An antibody against this site on a Gilliamella tautomerase family protein faces a mixed surface. A helix sets leucine and tyrosine among polar glutamines, while nearby loops mingle aspartates, serines and isoleucines. Covering the nonpolar groups means taking water from their polar neighbours, which then need new partners. All structures and binding effects described here come from computation, not experiment.

Target sequence: MPLIDIYYTNNNFESKRKIIADTVYSSLREILNVKEGAKFIYFHYFKSGDCITPEQLWDISYSNNFIFIKITMNKGRTQQSKLQLYYKIAEQISQQLDISIDDVAICLIENEPVNWSFGGGKMQFVA

Starting antibody Fv: VH: QVQLQESGPGLVAPSQSLSITCTVSGFSLSNLHVNWVRQPPGKGLEWLGMITSSGRTFYNSALKSRLSISKDNSKSQVFLKMNSLHTDDTARYYCAREGYDALGYWGQGTTLTVSS VL: DIVLTQSPASLSASVGETVTITCRASGNIDLFLAWYQQKQGKSPQLLVYSASNLVDGVPSRFSGSGSGTQYSLKINSLQPEDFGSYYCQHFHFRISTFGGGTKLEIK

The two are predicted to dock like this:
């Protein structure tokens, strides 16, 4: 059950939030076999001046179409499946939003089942 | 459907320049990266270089001084230019779209013969 | 620069046999390796990416494996349509290189 935060600065993506969310979640299901269930997807719009991002990082060129996707989930996925996930998300977002694949950045944060509480002050992932 | 198609001069004299055009469809050059690969007759594949969605270029170090890759996003065309040709440049030249740190979609290739 | 060494350079086998082609890298390539099939007169076709991920539509008798500097492509129960040349490929910071190729001939 991943927690997904999506950060963007291009206000034109406001009308595309559902497409972005569905793409990220379906990629998680297809590549990482995330079970159908609760979606925790948060959109974070930042107006010009509220974000500082480089124009270029190594061989990567960013524009004002930059999207940052932070995914927090339980550990246990392989390097190969993470690479598949990153490319699948980036290619699909690039296609659906008509933006450069370089503008899609992803950070995967893995933690332990004991690090989650979904409510009630309890650890729902711990049997 | 993703397609790539190369077109070039076929026959060129030594010391001249090569220009090959890759015409793409089914994706935008402003969004995805394209690579160039060649294959001399009876020999293996040789990576030549690539152009990114933003227009940055990267080249095989052994050939870098003679290569130039450019594109026109509005025409869906990628261009390979090679200067100072010699007979060892005789090969089939391919363009290919990058994906999954690999080349998933290839053109049919176009043959260049360098001969007097 | 990473150098990929494929072996064997050529291989003859009968239909139904299992064959293994190897690709050795001059340094650790961290699973960033692809395999291609090229039938005579045709463009290369991607079989495997990220060392072990089979492209959709590629027969399950193909499998990729390996880590670090040593990688293999295995073809179980060889079919007549499997003859041709096979290439491994590595990317390194937007720079790519191919192995020298393996020609697979049917006895």
């Amino acid at each position: 059950m991943p927690l997904i935060d999506i950060y963007y600065t291009n206000n034109n993506f406001e009308s595309k939030r559902k497409i972005i969310a569905d793409t990220v979640y379906s990629s998680l299901r297809e590549i990482l076999n995330v079970k159908e269930g609760a979606k925790f997807i948060y959109f974070h719009y930042f107006k010009s001046g509220d974000c500082i991002t480089p124009e270029q990082l190594w061989d990567i060129s960013y524009s004002n179409n930059f999207i940052f996707i932070k995914i927090t989930m339980n550990k246990g996925r392989t390097q190969q499946s993470k690479l598949q996930l990153y490319y699948k998300i980036a290619e699909q977002i690039s296609q659906q939003l008509d933006i450069s694949i370089d503008d899609v950045a992803i950070c995967l944060i893995e933690n332990e089942p004991v690090n989650w509480s979904f409510g009630g002050g309890k650890m729902q992932f711990v049997a | 459907q993703v397609q790539l198609q190369e077109s070039g001069p076929g026959l060129v004299a030594p010391s001249q320049s090569l220009s090959i055009t890759c015409t793409v469809s089914g994706f935008s050059l402003s969004n995805l990266h394209v690579n160039w690969v060649r294959q001399p007759p009876g020999k293996g594949l040789e990576w030549l270089g690539m152009i990114t969605s933003s227009g940055r270029t990267f080249y095989n170090s052994a050939l870098k001084s003679r290569l130039s890759i450019s594109k026109d996003n509005s025409k869906s065309q990628v261009f390979l230019k090679m200067n100072s040709l010699h007979t060892d440049d005789t090969a089939r030249y391919y363009c290919a779209r990058e994906g999954y740190d690999a080349l998933g979609y290839w053109g049919q290739g176009t043959t260049l013969t360098v001969s007097s | 620069d990473i150098v990929l060494t494929q072996s064997p350079a050529s291989l003859s086998a009968s239909v139904g046999e299992t064959v293994t082609i190897t690709c050795r890298a001059s340094g650790n390539i961290d699973l960033f390796l692809a395999w291609y099939q090229q039938k005579q007169g045709k463009s290369p076709q991607l079989l495997v990416y990220s060392a072990s991920n089979l492209v959709d539509g590629v027969p399950s008798r193909f499998s990729g494996s390996g880590s670090g500097t040593q990688y293999s492509l295995k073809i179980n129960s060889l079919q007549p349509e499997d003859f041709g040349s096979y290439y491994c490929q590595h990317f390194h910071f937007r720079i790519s290189t191919f192995g020298g190729g393996t020609k697979l001939e049917i006895k």

Antibody residues are marked HC (heavy chain) or LC (light chain), and unmarked residues belong to the target. Numbering runs sequentially along each chain. Each mutant is compared with the baseline, the best design so far.

## Mutant 1: LC Asp30Phe

Changing LC aspartate 30 to phenylalanine is predicted to weaken binding greatly. In the baseline, this CDR-L1 residue hydrogen-bonds to Gln79 through its backbone. The mutant cannot be placed reliably on the target, so poor accommodation of the ring is only a guess.

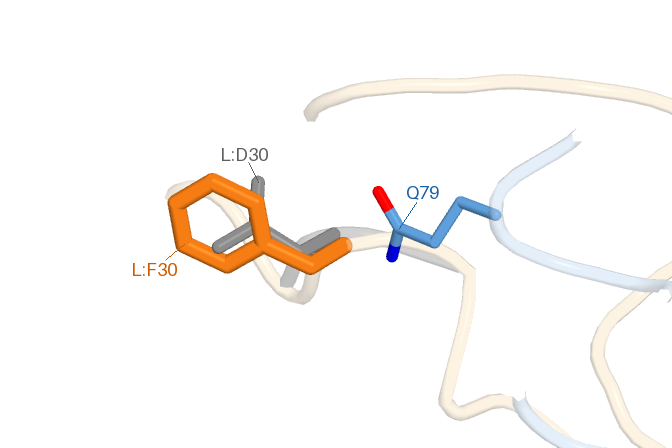
LC aspartate 30 (gray) to phenylalanine (orange), overlaid on the baseline pose, with target Gln79 in blue. Here and below, any dashes link polar atoms that lie close in one sampled model; the discussion ignores those that don't recur across predictions.

## Mutant 2: LC Asp30Thr

With LC aspartate 30 to threonine, predicted binding is stronger, and this becomes the baseline. The backbone bond to Gln79 persists, and HC Tyr100 gains packing against Gln84. A small, neutral side chain may suit this spot better than either a charge or a bulky ring.

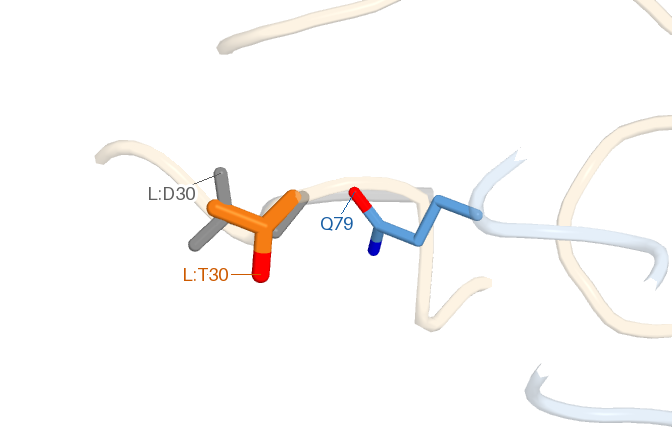
LC aspartate 30 to threonine, beside target Gln79.

## Mutant 3: HC Gly99Trp

Mutating HC glycine 99 to tryptophan has a positive predicted effect and is carried forward. The CDR-H3 glycine only grazes Tyr87, and the tryptophan only grazes Tyr87 and Glu91. Elsewhere, LC Asn53 gains packing on Gln84. Such light contacts explain little, though replacing flexible glycine might steady the loop.

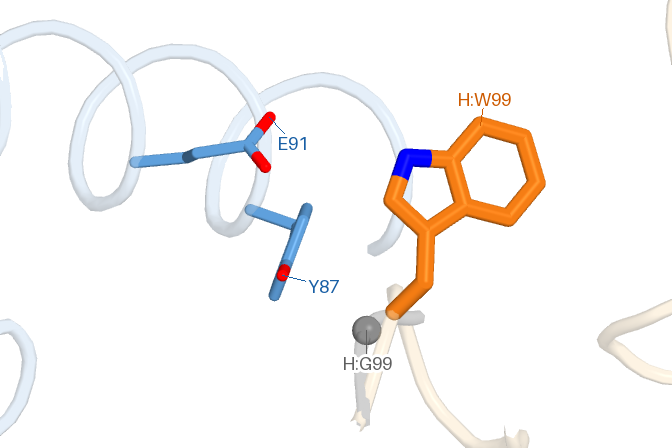
HC glycine 99 to tryptophan, with target Tyr87 and Glu91.

## Mutant 4: HC Ser30Thr

Predicted binding is essentially unchanged by HC serine 30 to threonine, so serine stays. This CDR-H1 position brushes Ser100 and, as threonine, Asp98 too. Hydrogen bonds appear elsewhere and HC Asn31 loses packing on Ser100, with no evident net benefit.

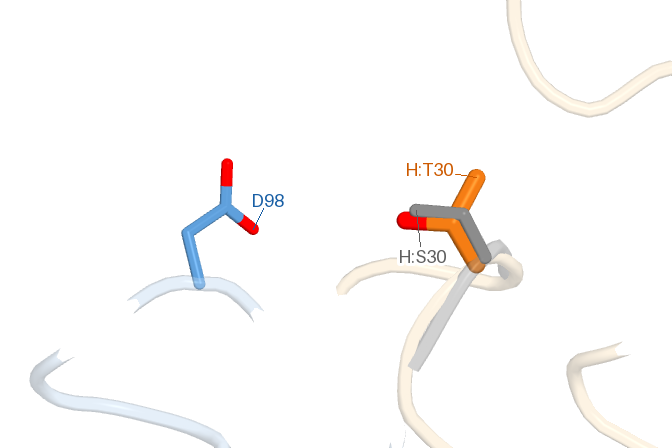
HC serine 30 to threonine, near target Asp98.

## Mutant 5: HC Tyr100Leu

The mutant taking HC tyrosine 100 to leucine is predicted to bind far worse and is dropped. The CDR-H3 tyrosine lies against Gln84 and Tyr87, whereas leucine keeps only Tyr87. LC packing on Gln79 and Gln84 also disappears. The broad, flat ring probably covers the helix in a way that a branched side chain cannot.

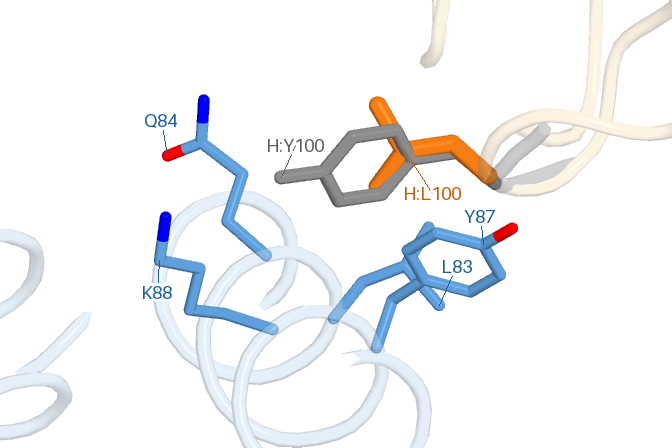
HC tyrosine 100 to leucine, with target Leu83, Gln84, Tyr87 and Lys88.

## Mutant 6: LC Ser50Met

Changing LC serine 50 to methionine has a roughly neutral predicted effect, and the baseline stands. This CDR-L2 serine skims Gln80 and Leu83. Methionine rests against Leu83, but LC Asn53 loses its packing on Gln84, so one contact may simply be traded for another.

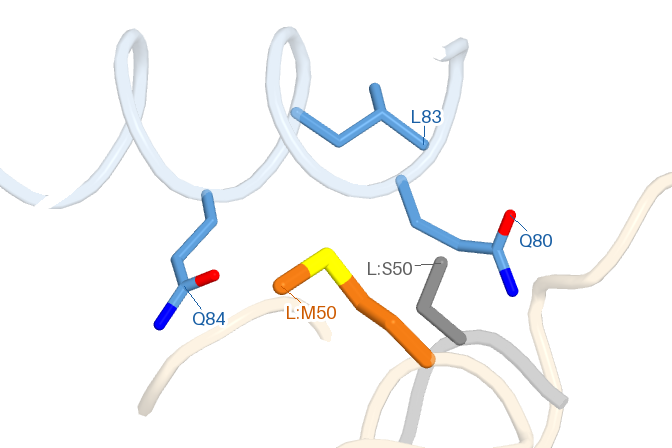
LC serine 50 to methionine, with target Gln80, Leu83 and Gln84.

## Mutant 7: HC Phe58His, LC Asn53Leu

Together, HC phenylalanine 58 to histidine and LC asparagine 53 to leucine are predicted to strengthen binding, and both enter the baseline. In CDR-H2, histidine preserves the ring's packing on Asp59 and adds a hydrogen bond to it, which phenylalanine's side chain cannot offer. In CDR-L2, leucine extends the packing from Gln84 to Gln80 as well, a reminder that glutamine has a nonpolar stem beneath its amide.

HC Tyr100 also reaches Leu83 and the LC Ser50 backbone bonds to Gln80, while some other contacts fall away. Both mutations are chemically plausible, but neither can be credited alone.

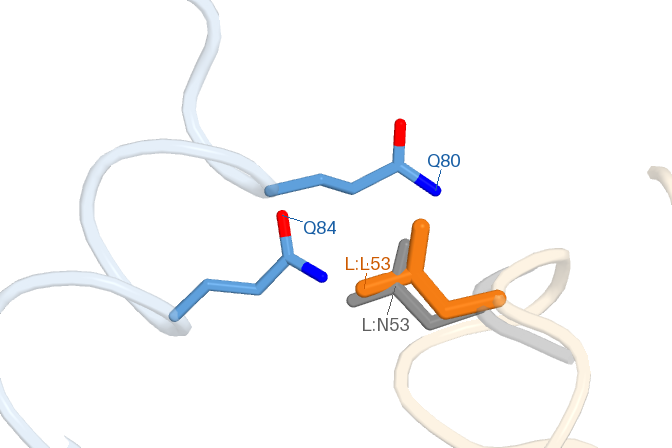
LC asparagine 53 to leucine, with target Gln80 and Gln84.

## Mutant 8: LC Leu53Ile

With LC leucine 53 to isoleucine, predicted binding stays about level, and leucine is retained. Both isomers lie against Gln80 and Gln84, suggesting that the branch point matters little. HC Tyr100 loses its Leu83 contact at no apparent cost.

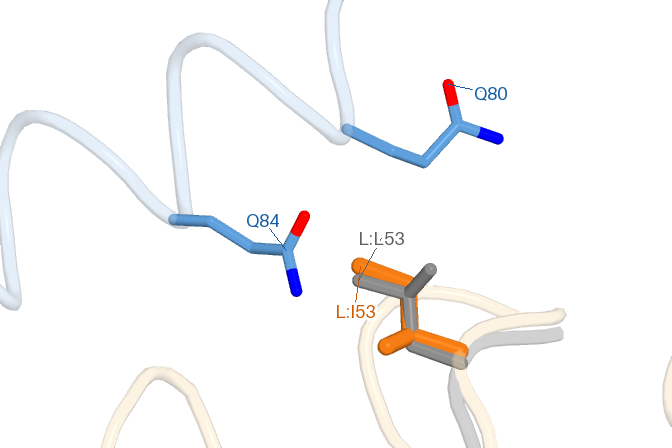
LC leucine 53 to isoleucine, with target Gln80 and Gln84.

## Mutant 9: HC Ser53Asn, LC Leu53Asn

Combining HC serine 53 to asparagine with LC leucine 53 to asparagine makes predicted binding much weaker, and neither is kept. The CDR-H2 asparagine hydrogen-bonds to Ser100, just as serine does. The LC reversion keeps Gln84 but gives up Gln80, and the LC Ser50 bond to Gln80 also goes. Thinner coverage of the helix may contribute, but so may the larger HC residue.

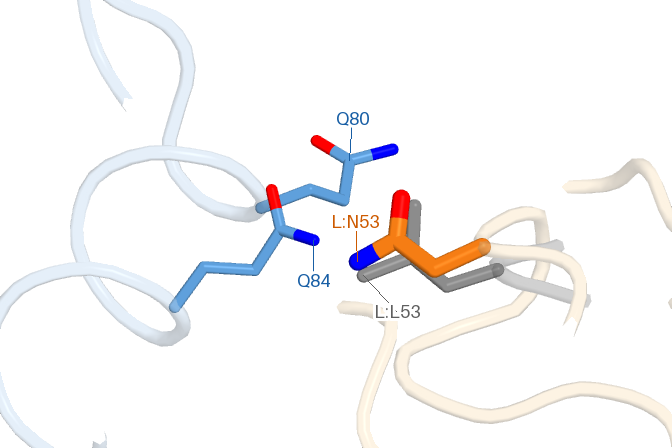
LC leucine 53 to asparagine, with target Gln80 and Gln84.

## Mutant 10: HC Asn31Asp, HC Ser54Val

For HC asparagine 31 to aspartate plus HC serine 54 to valine, the predicted effect is strongly negative, and the pair is discarded. In the baseline, HC Asn31 hydrogen-bonds to Asp98 and the backbones of Ser100 and Ile101, while HC Ser54 hardly reaches Ser61. No trustworthy pose emerges for the mutant. Repulsion between the new aspartate and Asp98 is a reasonable suspicion, although the valine's share is unknown.

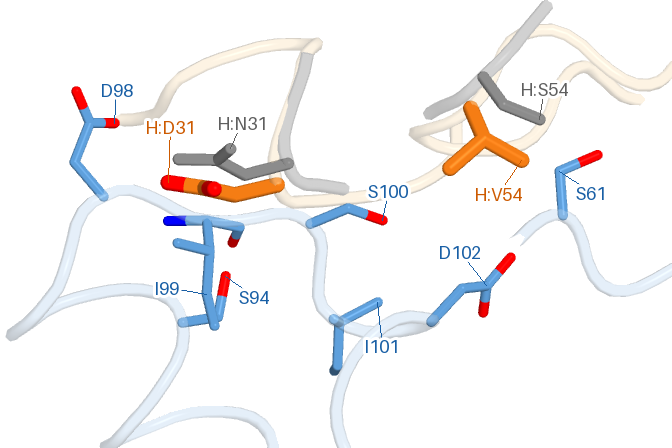
HC asparagine 31 to aspartate and HC serine 54 to valine, overlaid on the baseline pose, with target Ser61, Ser94 and Asp98 through Asp102.

## Mutant 11: HC Ser53Ile, HC Ser54Asp

Pairing HC serine 53 to isoleucine with HC serine 54 to aspartate is predicted to weaken binding sharply, so both serines remain. Isoleucine replaces the hydrogen bond to Ser100 with packing. Aspartate bonds to Ser61, but HC Arg56 stops doing so, and HC His33 loses packing on Ile101. The missing hydroxyl at HC 53, extra negative charge near acidic loops, or both could be responsible.

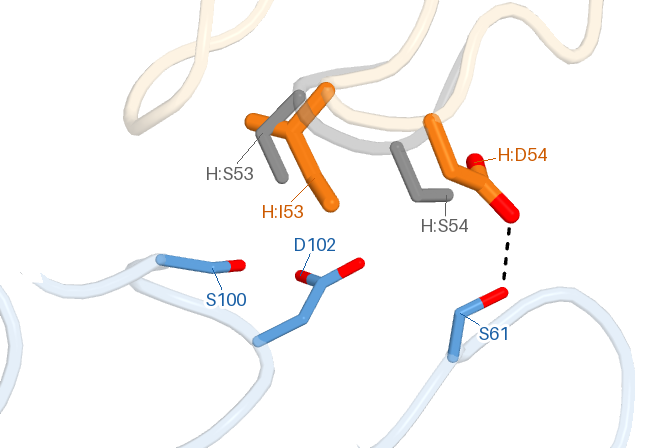
HC serine 53 to isoleucine and HC serine 54 to aspartate, with target Ser61, Ser100 and Asp102.

## Mutant 12: HC Tyr100Asp, LC Leu53Met

The mutant with HC tyrosine 100 to aspartate and LC leucine 53 to methionine is predicted to bind much worse and is set aside. The original residues together cover Gln80, Leu83, Gln84 and Tyr87, but the new arrangement is too uncertain to read. Losing the ring is a likely cause given mutant 5, though methionine is not tested alone here.

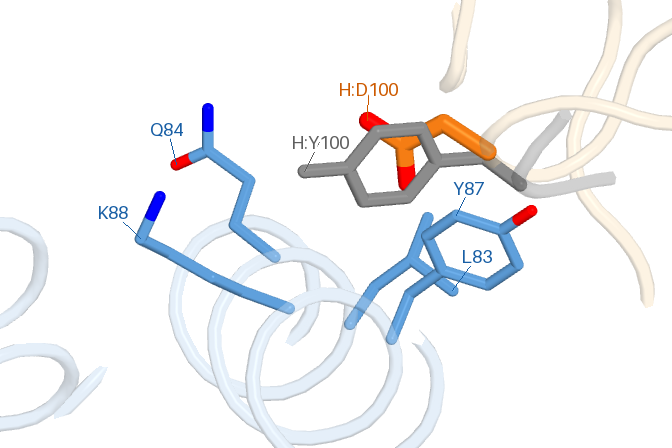
HC tyrosine 100 to aspartate, overlaid on the baseline pose, with target Leu83, Gln84, Tyr87 and Lys88.

## Mutant 13: HC Arg56Lys

Changing HC arginine 56 to lysine leaves predicted binding much the same, and arginine stays. The CDR-H2 arginine hydrogen-bonds to Gln56 and Ser61 and leans on Gln56 and Asp59. Lysine keeps only the Gln56 bond, while HC Ser54 picks up Ser61. That compensation and the conserved positive charge may explain the tolerance.

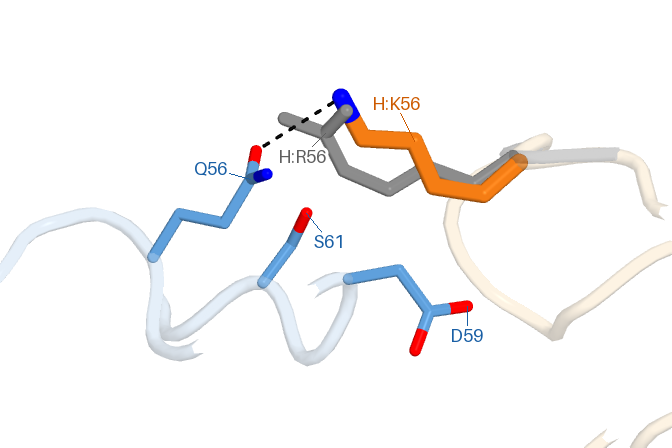
HC arginine 56 to lysine, with target Gln56, Asp59 and Ser61.

## Mutant 14: HC Ser54Phe, LC Arg94Ser

With HC serine 54 to phenylalanine and LC arginine 94 to serine, predicted binding is far weaker, and the baseline holds. Phenylalanine gains packing on Ser61, Ser63, Ser100 and Asp103. In CDR-L3, however, serine merely rests against Asp59, where arginine forms salt bridges with Asp59 and Asp102. Lost charge pairing may outweigh the added packing, or the ring may itself disturb its neighbours, since HC His33 and HC Arg56 also lose contacts.

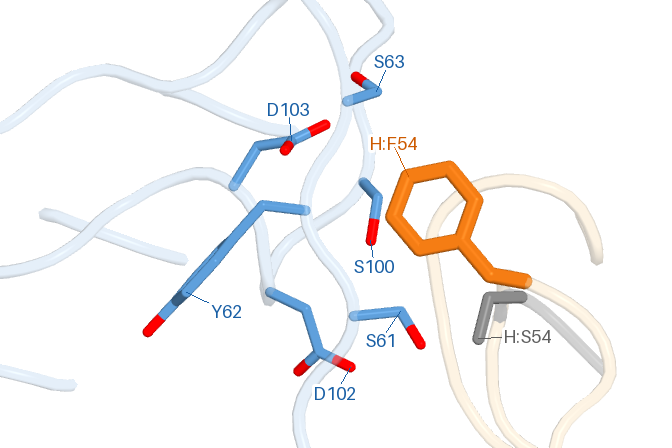
HC serine 54 to phenylalanine, with target residues including Ser61, Ser63, Ser100 and Asp103.

## What the predictions favor

The best design is mutant 7, predicted to bind far better than the start. It carries LC aspartate 30 to threonine, LC asparagine 53 to leucine, HC phenylalanine 58 to histidine and HC glycine 99 to tryptophan.

Final sequence: VH: QVQLQESGPGLVAPSQSLSITCTVSGFSLSNLHVNWVRQPPGKGLEWLGMITSSGRTHYNSALKSRLSISKDNSKSQVFLKMNSLHTDDTARYYCAREWYDALGYWGQGTTLTVSS VL: DIVLTQSPASLSASVGETVTITCRASGNITLFLAWYQQKQGKSPQLLVYSASLLVDGVPSRFSGSGSGTQYSLKINSLQPEDFGSYYCQHFHFRISTFGGGTKLEIK

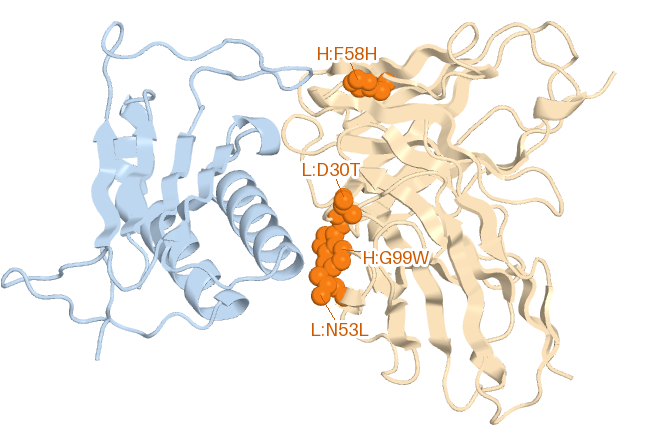
The final complex, with the target pale blue, the antibody pale orange and the mutated side chains as orange spheres.

Along the helix, the predictions favor tyrosine at HC 100 over Leu83, Gln84 and Tyr87, tryptophan rather than glycine at HC 99, and a small, neutral residue at LC 30. Leucine and isoleucine serve about equally at LC 53, against the glutamines.

At the acidic loops, they favor hydrogen-bond donors and positive charge: HC Asn31, HC His58, arginine or lysine at HC 56, and LC Arg94, with small serines at HC 53 and 54. Most of this evidence comes from paired mutations, so individual roles are less certain. HC His33 at Asp102 and HC Arg97 at the helix's Glu91 fit the same pattern but are untested.

The predictions argue against a bulky ring at LC 30 or removing the ring at HC 100 and, more tentatively, against placing acids near the target's aspartates or trading salt bridges and hydrogen bonds for packing.